Target, a nucleic acid-binding protein from Armatimonadota (possibly one domain of it): MPTVIILDTGVLSNCVVPLNRGRSTNLSLAEACREWLADCEQNGATILVCAVAYYEALCEIERRQAVAQRTRLVTYCFQAGRFIPLNTSHLEAPAFLWAQARNVGLTTANDAALDGDVLLCAQVQSLGFTSTDYVVATTNTKHLSRFVNADEWQNISPTL

Starting design, an 89-residue minibinder: GDDDDDDPRFEEAAQEIREEFQDAFEKFDEETQKKYEALQARGFDPDSEDDQKAAEKFFNNFVSLWRKFLKALREFRKKLLAAFNDSDN

This is the structural model for those sequences.
């Protein structure tokens, strides 16, 4: 387990969706993901949330009008210094990376997809971790792994 | 070497993106960092309704600034793609 775990939108969304307690005998993917995150933190990992992951999770919560999930998102991201505040060095890299994104195979057919992947990767790169110190935990690595050390959360061991 | 094949229009467009967003990025940084640090310094209680509302206000202000940045980025991307397609005619 790397010492820093950075959440993409999908993993962050699992932290805030309602649990199906009393409606199912099986642990949901969201419940499993939350237990995995709790285990990571208990074993010494620092959990970080990039600005774009917060924004995308909020947009989906607003679309669903899920008031309780909004409160969970806000309190989860604000606690423990998880939310990474923006600064000039975090945001300058996205502009340059976006201008070069066509050269690394990212599609430009959907503005939201370009914004999310490019912005998350640029912010992660600006933090200056070595590749052994962090992982971006995601539900789908396809575009992220071109720029950052990323893996599906199920593949990341929560222990040393 | 082979790096001299870079298209000058691409390099000019990349610099234009940086120049247009420099002030927006600096403003995001100043406003979001100040508010985040002030709220954290008060000692956040996640079970307090008042603290929850204060955190919501911080994130609402962040979202407002973030939406302005995204809109500017998308407009510049559209202009770049349109210019590239015209040069292929």

The site is a mostly helical surface with a loop running across it. On the target, Tyr54, Tyr55, Phe78 and Phe83 offer aromatic faces, the loop continues through Leu86 and Thr88, and Trp98 and Asp115 lie farther along. The binder meets this surface with two helices and their connecting loop. All structures and binding effects here are computed predictions, with none measured. Mutations always refer to the binder, and each mutant is built from and compared with the parent sequence, meaning the best design so far.

We begin with F28I+Q40L+E56D. Binder Phe28 has no steady contact, Gln40 hydrogen bonds to the backbone of target Phe78, and Glu56 rests on target Val74. Against the parent sequence, this mutant loses heavily on predicted affinity. No reliable bound arrangement emerges, so there are no new contacts to read. Leucine cannot make the glutamine's hydrogen bond and aspartate has less reach than glutamate, but any of the three mutations could be responsible.

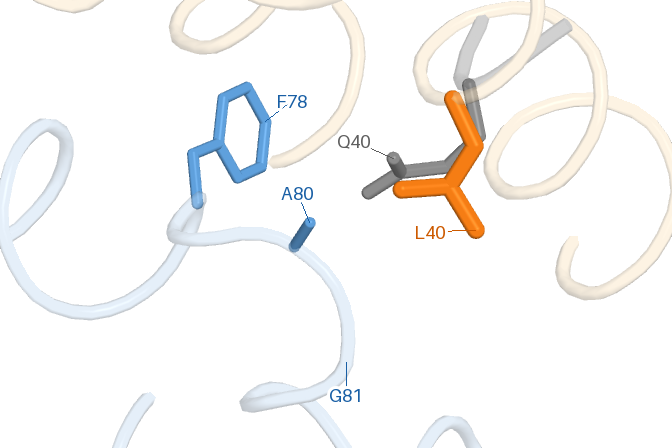
Q40L beside target Phe78, Ala80 and Gly81, with the old side chain in gray, the new one in orange and target residues in blue. Only one of the repeated predictions is pictured each time, with dashes for its possible hydrogen bonds; the discussion ignores those that don't recur across predictions.

F44W acts on the binder's loop, where Phe44 lies against target Thr75, Phe78 and Gln79. The calculations estimate that it leaves binding essentially unchanged. The tryptophan keeps Thr75 and Phe78 but gives up Gln79, while binder Gln52 gains a hydrogen bond to Thr75. These changes may cancel, and the parent sequence stays.

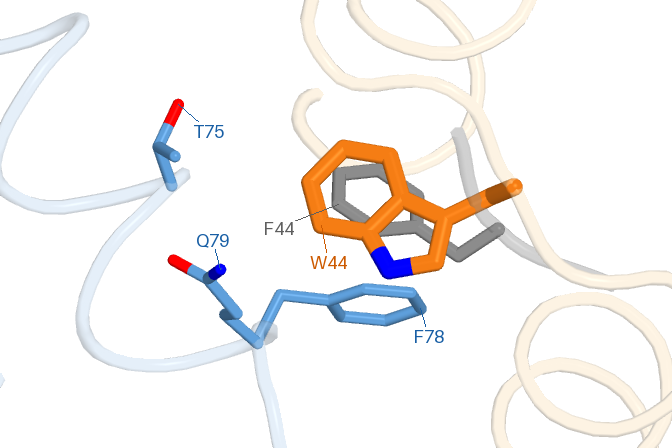
F44W with target Thr75, Phe78 and Gln79.

In F21W+F25I+V63W, binder Phe21 starts without a stable contact, Phe25 touches target Leu91, and Val63 sits against target Tyr55 and Leu58. This mutant likely loses on binding by a wide margin. The complex cannot be modelled with confidence. Tryptophan may be too bulky for the space a valine fills, although the other mutations could also disturb the interface or the binder's fold.

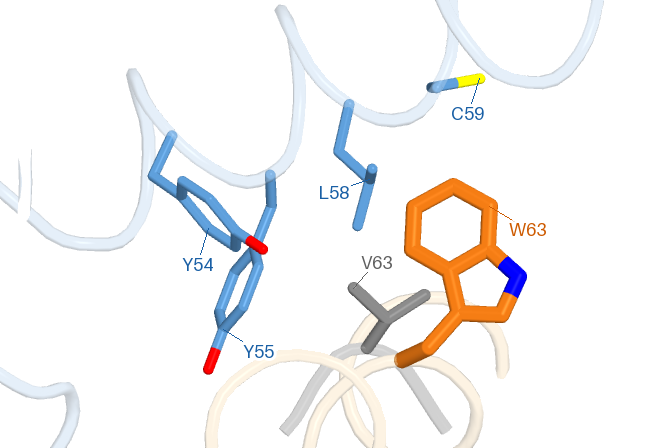
V63W among target Tyr54, Tyr55, Leu58 and Cys59.

Next comes F59Y+L80E+L81I. Binder Phe59 nestles among target Tyr54, Val74, Cys77, Phe78 and Phe83, while neither leucine consistently reaches the target. The prediction is a large loss of affinity. Tyr59 touches only target Leu58, and binder Glu80 and Ile81 both meet target Trp98. Binder Gln40 loses its hydrogen bond, and Trp66 leaves target Ala51. A plausible reading is that the greasy pocket around Phe59 has no place for a hydroxyl, though this mutant does not test that alone.

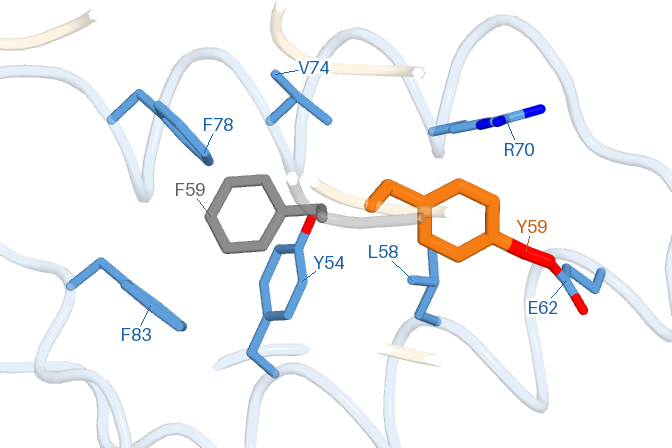
F59Y with target residues including Tyr54, Leu58, Val74, Phe78 and Phe83.

Consider I17W+L39F+E56T. Binder Ile17 makes no lasting contact, Leu39 leans on target Phe78, and Glu56 on target Val74. Judged against the parent sequence, the combination confers diminished binding in the prediction. Trp17 reaches target Leu91 and Phe39 stays on Phe78, but Thr56 only grazes target Arg70 and Val74. Both mutants that shorten Glu56 have fared poorly, which suggests that its reach matters, but both carry other mutations.

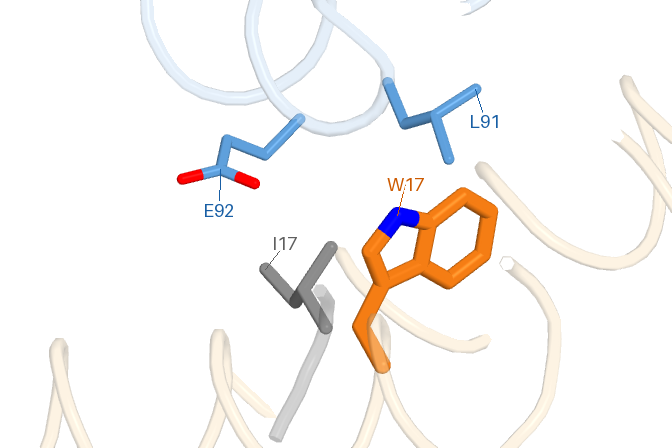
I17W near target Leu91 and Glu92, with the old binder laid onto the new pose.

F59I changes only the binder ring that sits among target Tyr54, Val74, Cys77, Phe78 and Phe83. Put simply, it is expected to make the binder stick less tightly. Ile59 contacts target Leu58 and Arg70 instead, and the binder shifts. Its Phe62 picks up target Tyr55, but the Gln40 hydrogen bond disappears, along with the contacts from Phe44 to target Gln79 and Glu56 to target Val74. Neither a branched aliphatic group nor a hydroxylated ring holds this pocket, so it probably needs both the shape and the nonpolar character of phenylalanine.

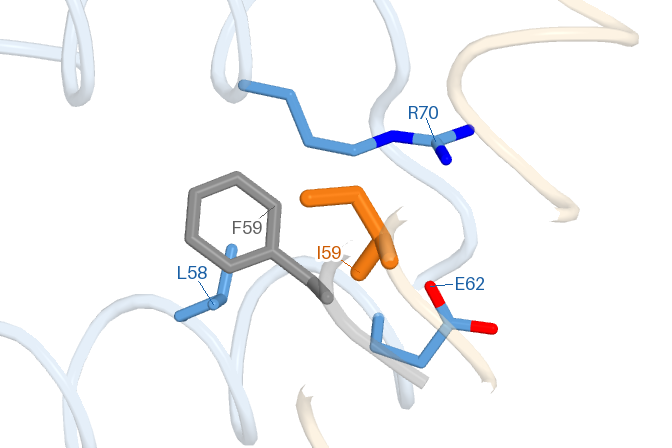
F59I with target Leu58, Glu62 and Arg70, the old binder laid onto the new pose.

In F10T+F25Y+W66M, binder Phe10 has no regular partner, Phe25 contacts target Leu91, and Trp66 spans target Ala51, Val52, Tyr55, Leu86 and Leu119. Against the parent sequence, this mutant loses on computed affinity. Thr10 also lacks a partner, Tyr25 moves to target Thr88, and Met66 no longer reaches Ala51 or Leu119. A slim methionine covers less surface than an indole ring, which may account for part of the loss.

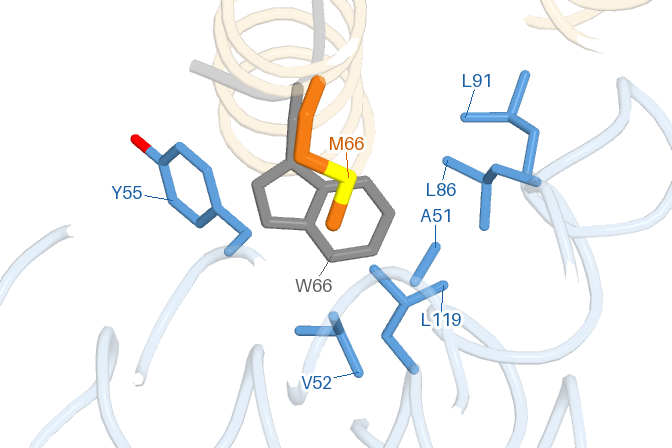
W66M with target Ala51, Val52, Tyr55, Leu86, Leu91 and Leu119.

R18A+E26M+P46A alters the margins of the interface. Binder Arg18 just brushes target Glu92, Glu26 rests on target Thr88, and Pro46 skims target Thr75 and Gln79. The model estimates no real change in binding. Both alanines keep the faint contacts of their predecessors, Met26 trades Thr88 for a light touch on Glu92, and binder Thr32 gains target Pro85. These side chains seem to contribute little in this pose, unless their effects offset. We still keep the starting design.

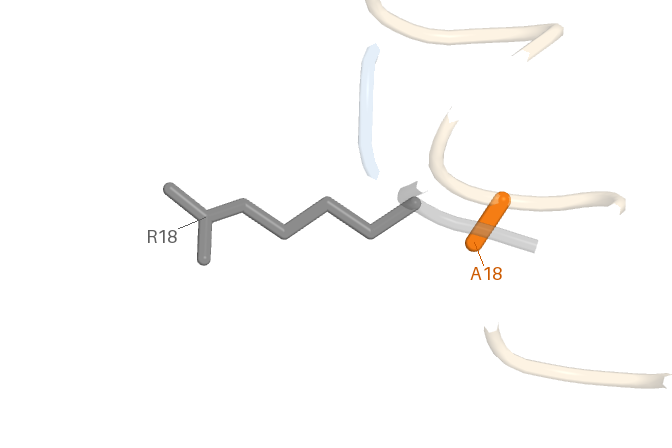
R18A, with the old binder laid onto the new pose and no target residue close enough to draw.

P46V replaces that same loop proline, which lies at the edge of contact with target Thr75 and Gln79. Against the parent sequence, it likely wins on binding. Val46 settles against Thr75, and binder Gln52 gains a contact with target Thr71. Valine's branched side chain may close a gap that proline and alanine leave open. P46V is carried forward into the new parent sequence.

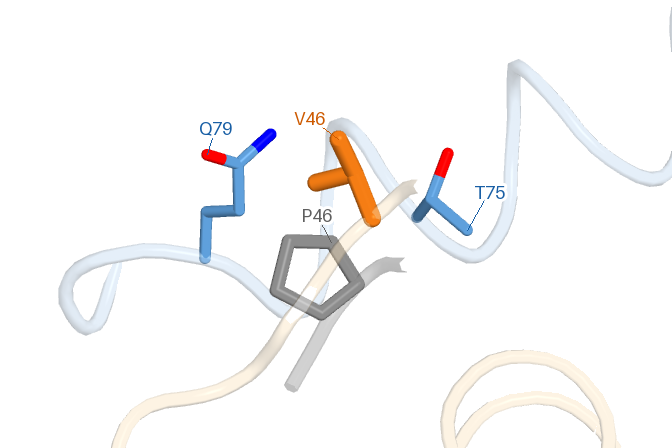
P46V beside target Thr75 and Gln79.

Now F44W is made with Val46 in place, the binder's Phe44 still contacting target Thr75, Phe78 and Gln79. The result is a predicted affinity loss. Trp44 retains only Phe78. Binder Gln52 hydrogen bonds to Thr75 but leaves target Thr71, and binder Arg67 forms a salt bridge with target Glu62. The larger ring may have less room beside valine than beside proline. The lesson is that a mutation neutral in one background can be costly in another.

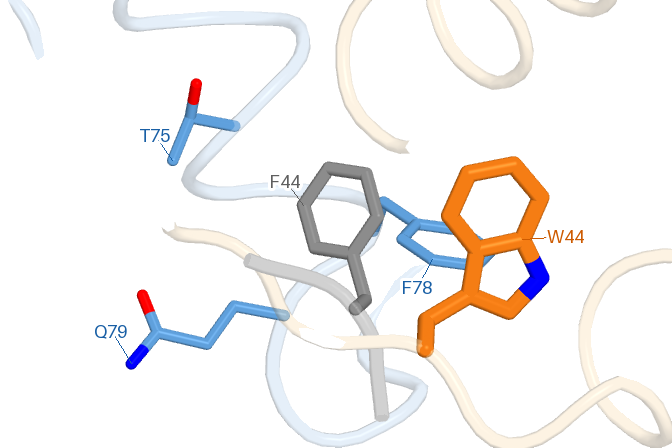
F44W in the Val46 background, with target Thr75, Phe78 and Gln79.

L70M+L73Y+F84M changes the binder's second helix. Leu70 lies on target Tyr55, Leu73 hardly reaches target Leu119, and Phe84 rests against target Arg102. Judged against the parent sequence, this mutant is predicted to confer improved binding. The pose shifts, placing Met70 on Leu119 and Met84 on target Phe96. Tyr73 lies against target Leu91, Pro94 and Leu119 and hydrogen bonds to the backbone of target Ala95.

On the first helix, binder Phe25 and Phe28 now meet target Thr88, with Phe25 adding a backbone hydrogen bond. Some contacts go, including a salt bridge from binder Glu56 to target Arg70. Tyrosine appears to suit a nonpolar patch with a backbone partner at its edge, but the credit belongs to the set. All three mutations join P46V in the parent sequence.

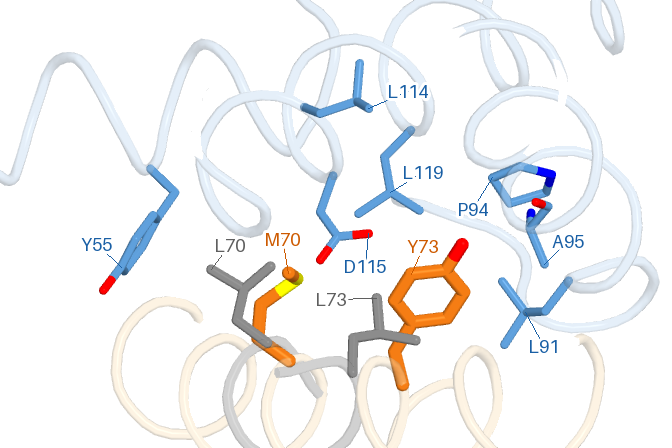
L73Y and L70M with target residues including Tyr55, Leu91, Pro94, Ala95 and Leu119.

In A38E+V63L+L80F, binder Ala38 has no steady partner, Val63 contacts target Tyr55 and Leu58, and Leu80 now lies on target Glu92 and Phe96. Put simply, the modelled binder sticks less tightly. Glu38 finds no partner, Leu63 keeps the valine's neighbours, and Phe80 covers target Ala95, Phe96 and Ala99. Despite some new contacts elsewhere, binder Phe10 loses Phe96, and Phe25 loses both target Leu91 and its hydrogen bond to Thr88. Extra bulk on the second helix may be unseating the first.

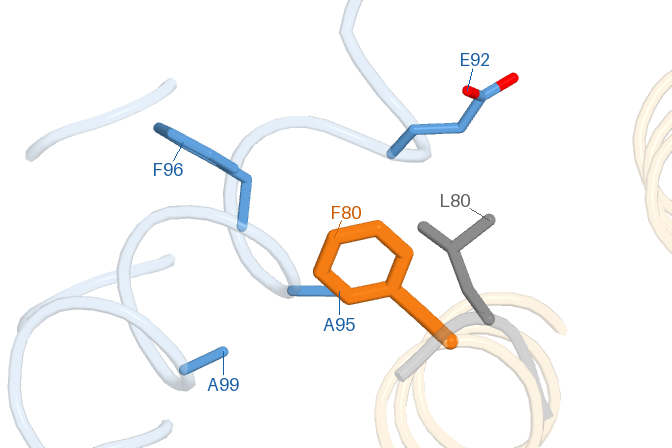
L80F with target Glu92, Ala95, Phe96 and Ala99.

R77F replaces a binder arginine that runs along target Ala95 and Trp98 and forms a salt bridge with target Asp115. Against the parent sequence, it loses on predicted affinity. Phe77 touches target Pro94, Ala95, Trp98 and Leu114, but the salt bridge is gone, as are the hydrogen bonds from binder Phe25 and Gln40. Arginine probably fits better because it supplies both a hydrocarbon stem for packing and a charged tip for the aspartate.

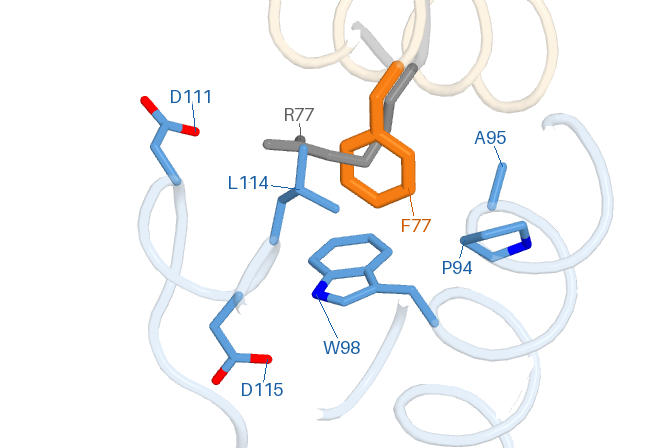
R77F with target residues including Pro94, Ala95, Trp98, Leu114 and Asp115.

D29V concerns a binder aspartate that sits against target Thr88 and hydrogen bonds to both its side chain and its backbone. The model estimates that this mutation diminishes binding. Val29 lies on target Leu86 and Asn87 instead. Binder Phe28 moves from Thr88 to Leu86, and the Phe25 hydrogen bond is lost. Added nonpolar contact apparently cannot replace the polar bonds that position the first helix on this loop.

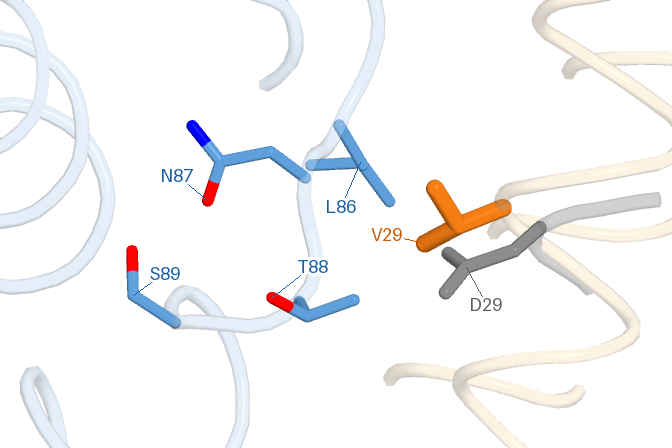
D29V beside target Leu86, Asn87, Thr88 and Ser89.

R67K keeps the positive charge at a binder position where arginine both lies against and hydrogen bonds to target Tyr55. It likely ties with the parent sequence on binding. Lys67 preserves the packing without the hydrogen bond, suggesting that this bond adds little. The parent sequence keeps its arginine.

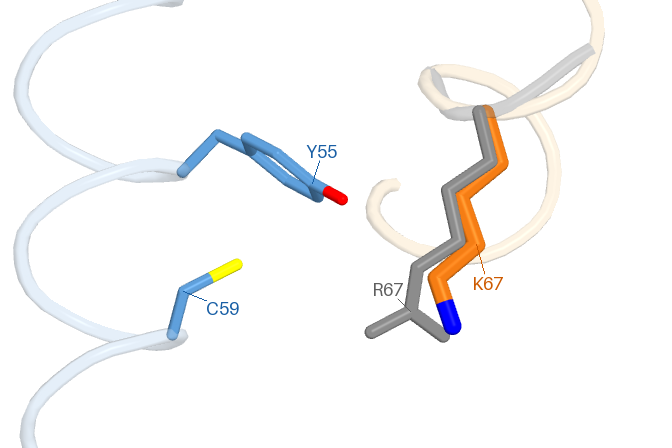
R67K with target Tyr55 and Cys59.

F28A removes a binder ring that, in the current pose, rests on target Thr88. We see a predicted loss of affinity. Ala28 has no steady contact, binder Phe25 and Asp29 lose their hydrogen bonds to the Thr88 backbone, and Phe25 slides from target Leu91 to Leu86. The ring probably braces its neighbours against the loop, so its value exceeds its own small footprint.

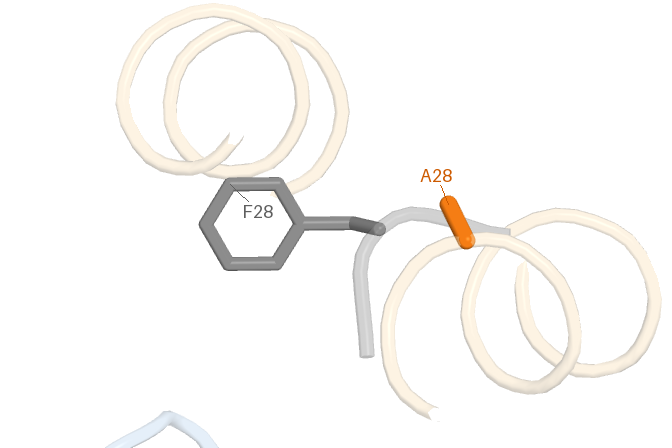
F28A, with the old binder laid onto the new pose and no target residue near enough to show.

The best design overall is P46V+L70M+L73Y+F84M, with a confidently modelled interface and predicted binding far better than that of the start.

Final sequence: GDDDDDDPRFEEAAQEIREEFQDAFEKFDEETQKKYEALQARGFDVDSEDDQKAAEKFFNNFVSLWRKFMKAYREFRKKLLAAMNDSDN

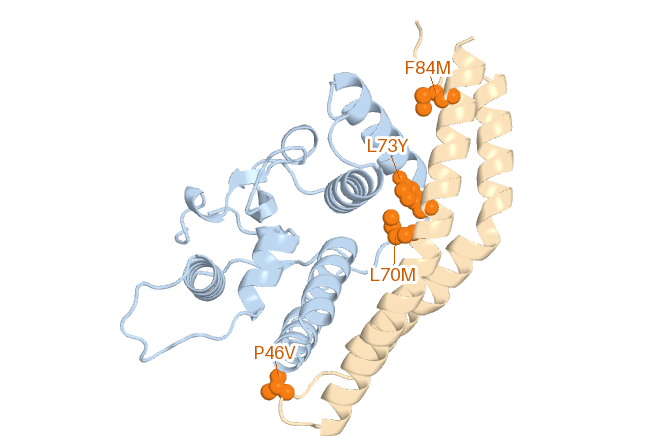
The whole final complex, with the target in pale blue, the binder in pale orange and side chains that differ from the start as orange spheres.

What does this target want? The predictions favor an aromatic core on the binder, with Phe59 in the pocket formed by target Tyr54, Val74, Phe78 and Phe83. Trp66 across target Ala51, Val52, Tyr55 and Leu86 and a compact Val63 also look worth keeping, though they were only changed in combinations. In the binder's loop, Phe44 with Val46 suits the surface around target Thr75 and Gln79. Along the second helix, Met70, Tyr73 and Met84 are favored as a group, covering target Leu119, Pro94 and Phe96.

The predictions also favor well-placed polar groups: binder Asp29 on target Thr88, supported by Phe25 and Phe28, binder Arg77 on target Asp115, and probably binder Gln40 on the backbone of target Phe78. Position 67 accepts arginine or lysine. Avoid replacing Phe59, enlarging Phe44 beside Val46, trimming Phe28, or trading the polar bonds of Asp29 and Arg77 for hydrophobic contact.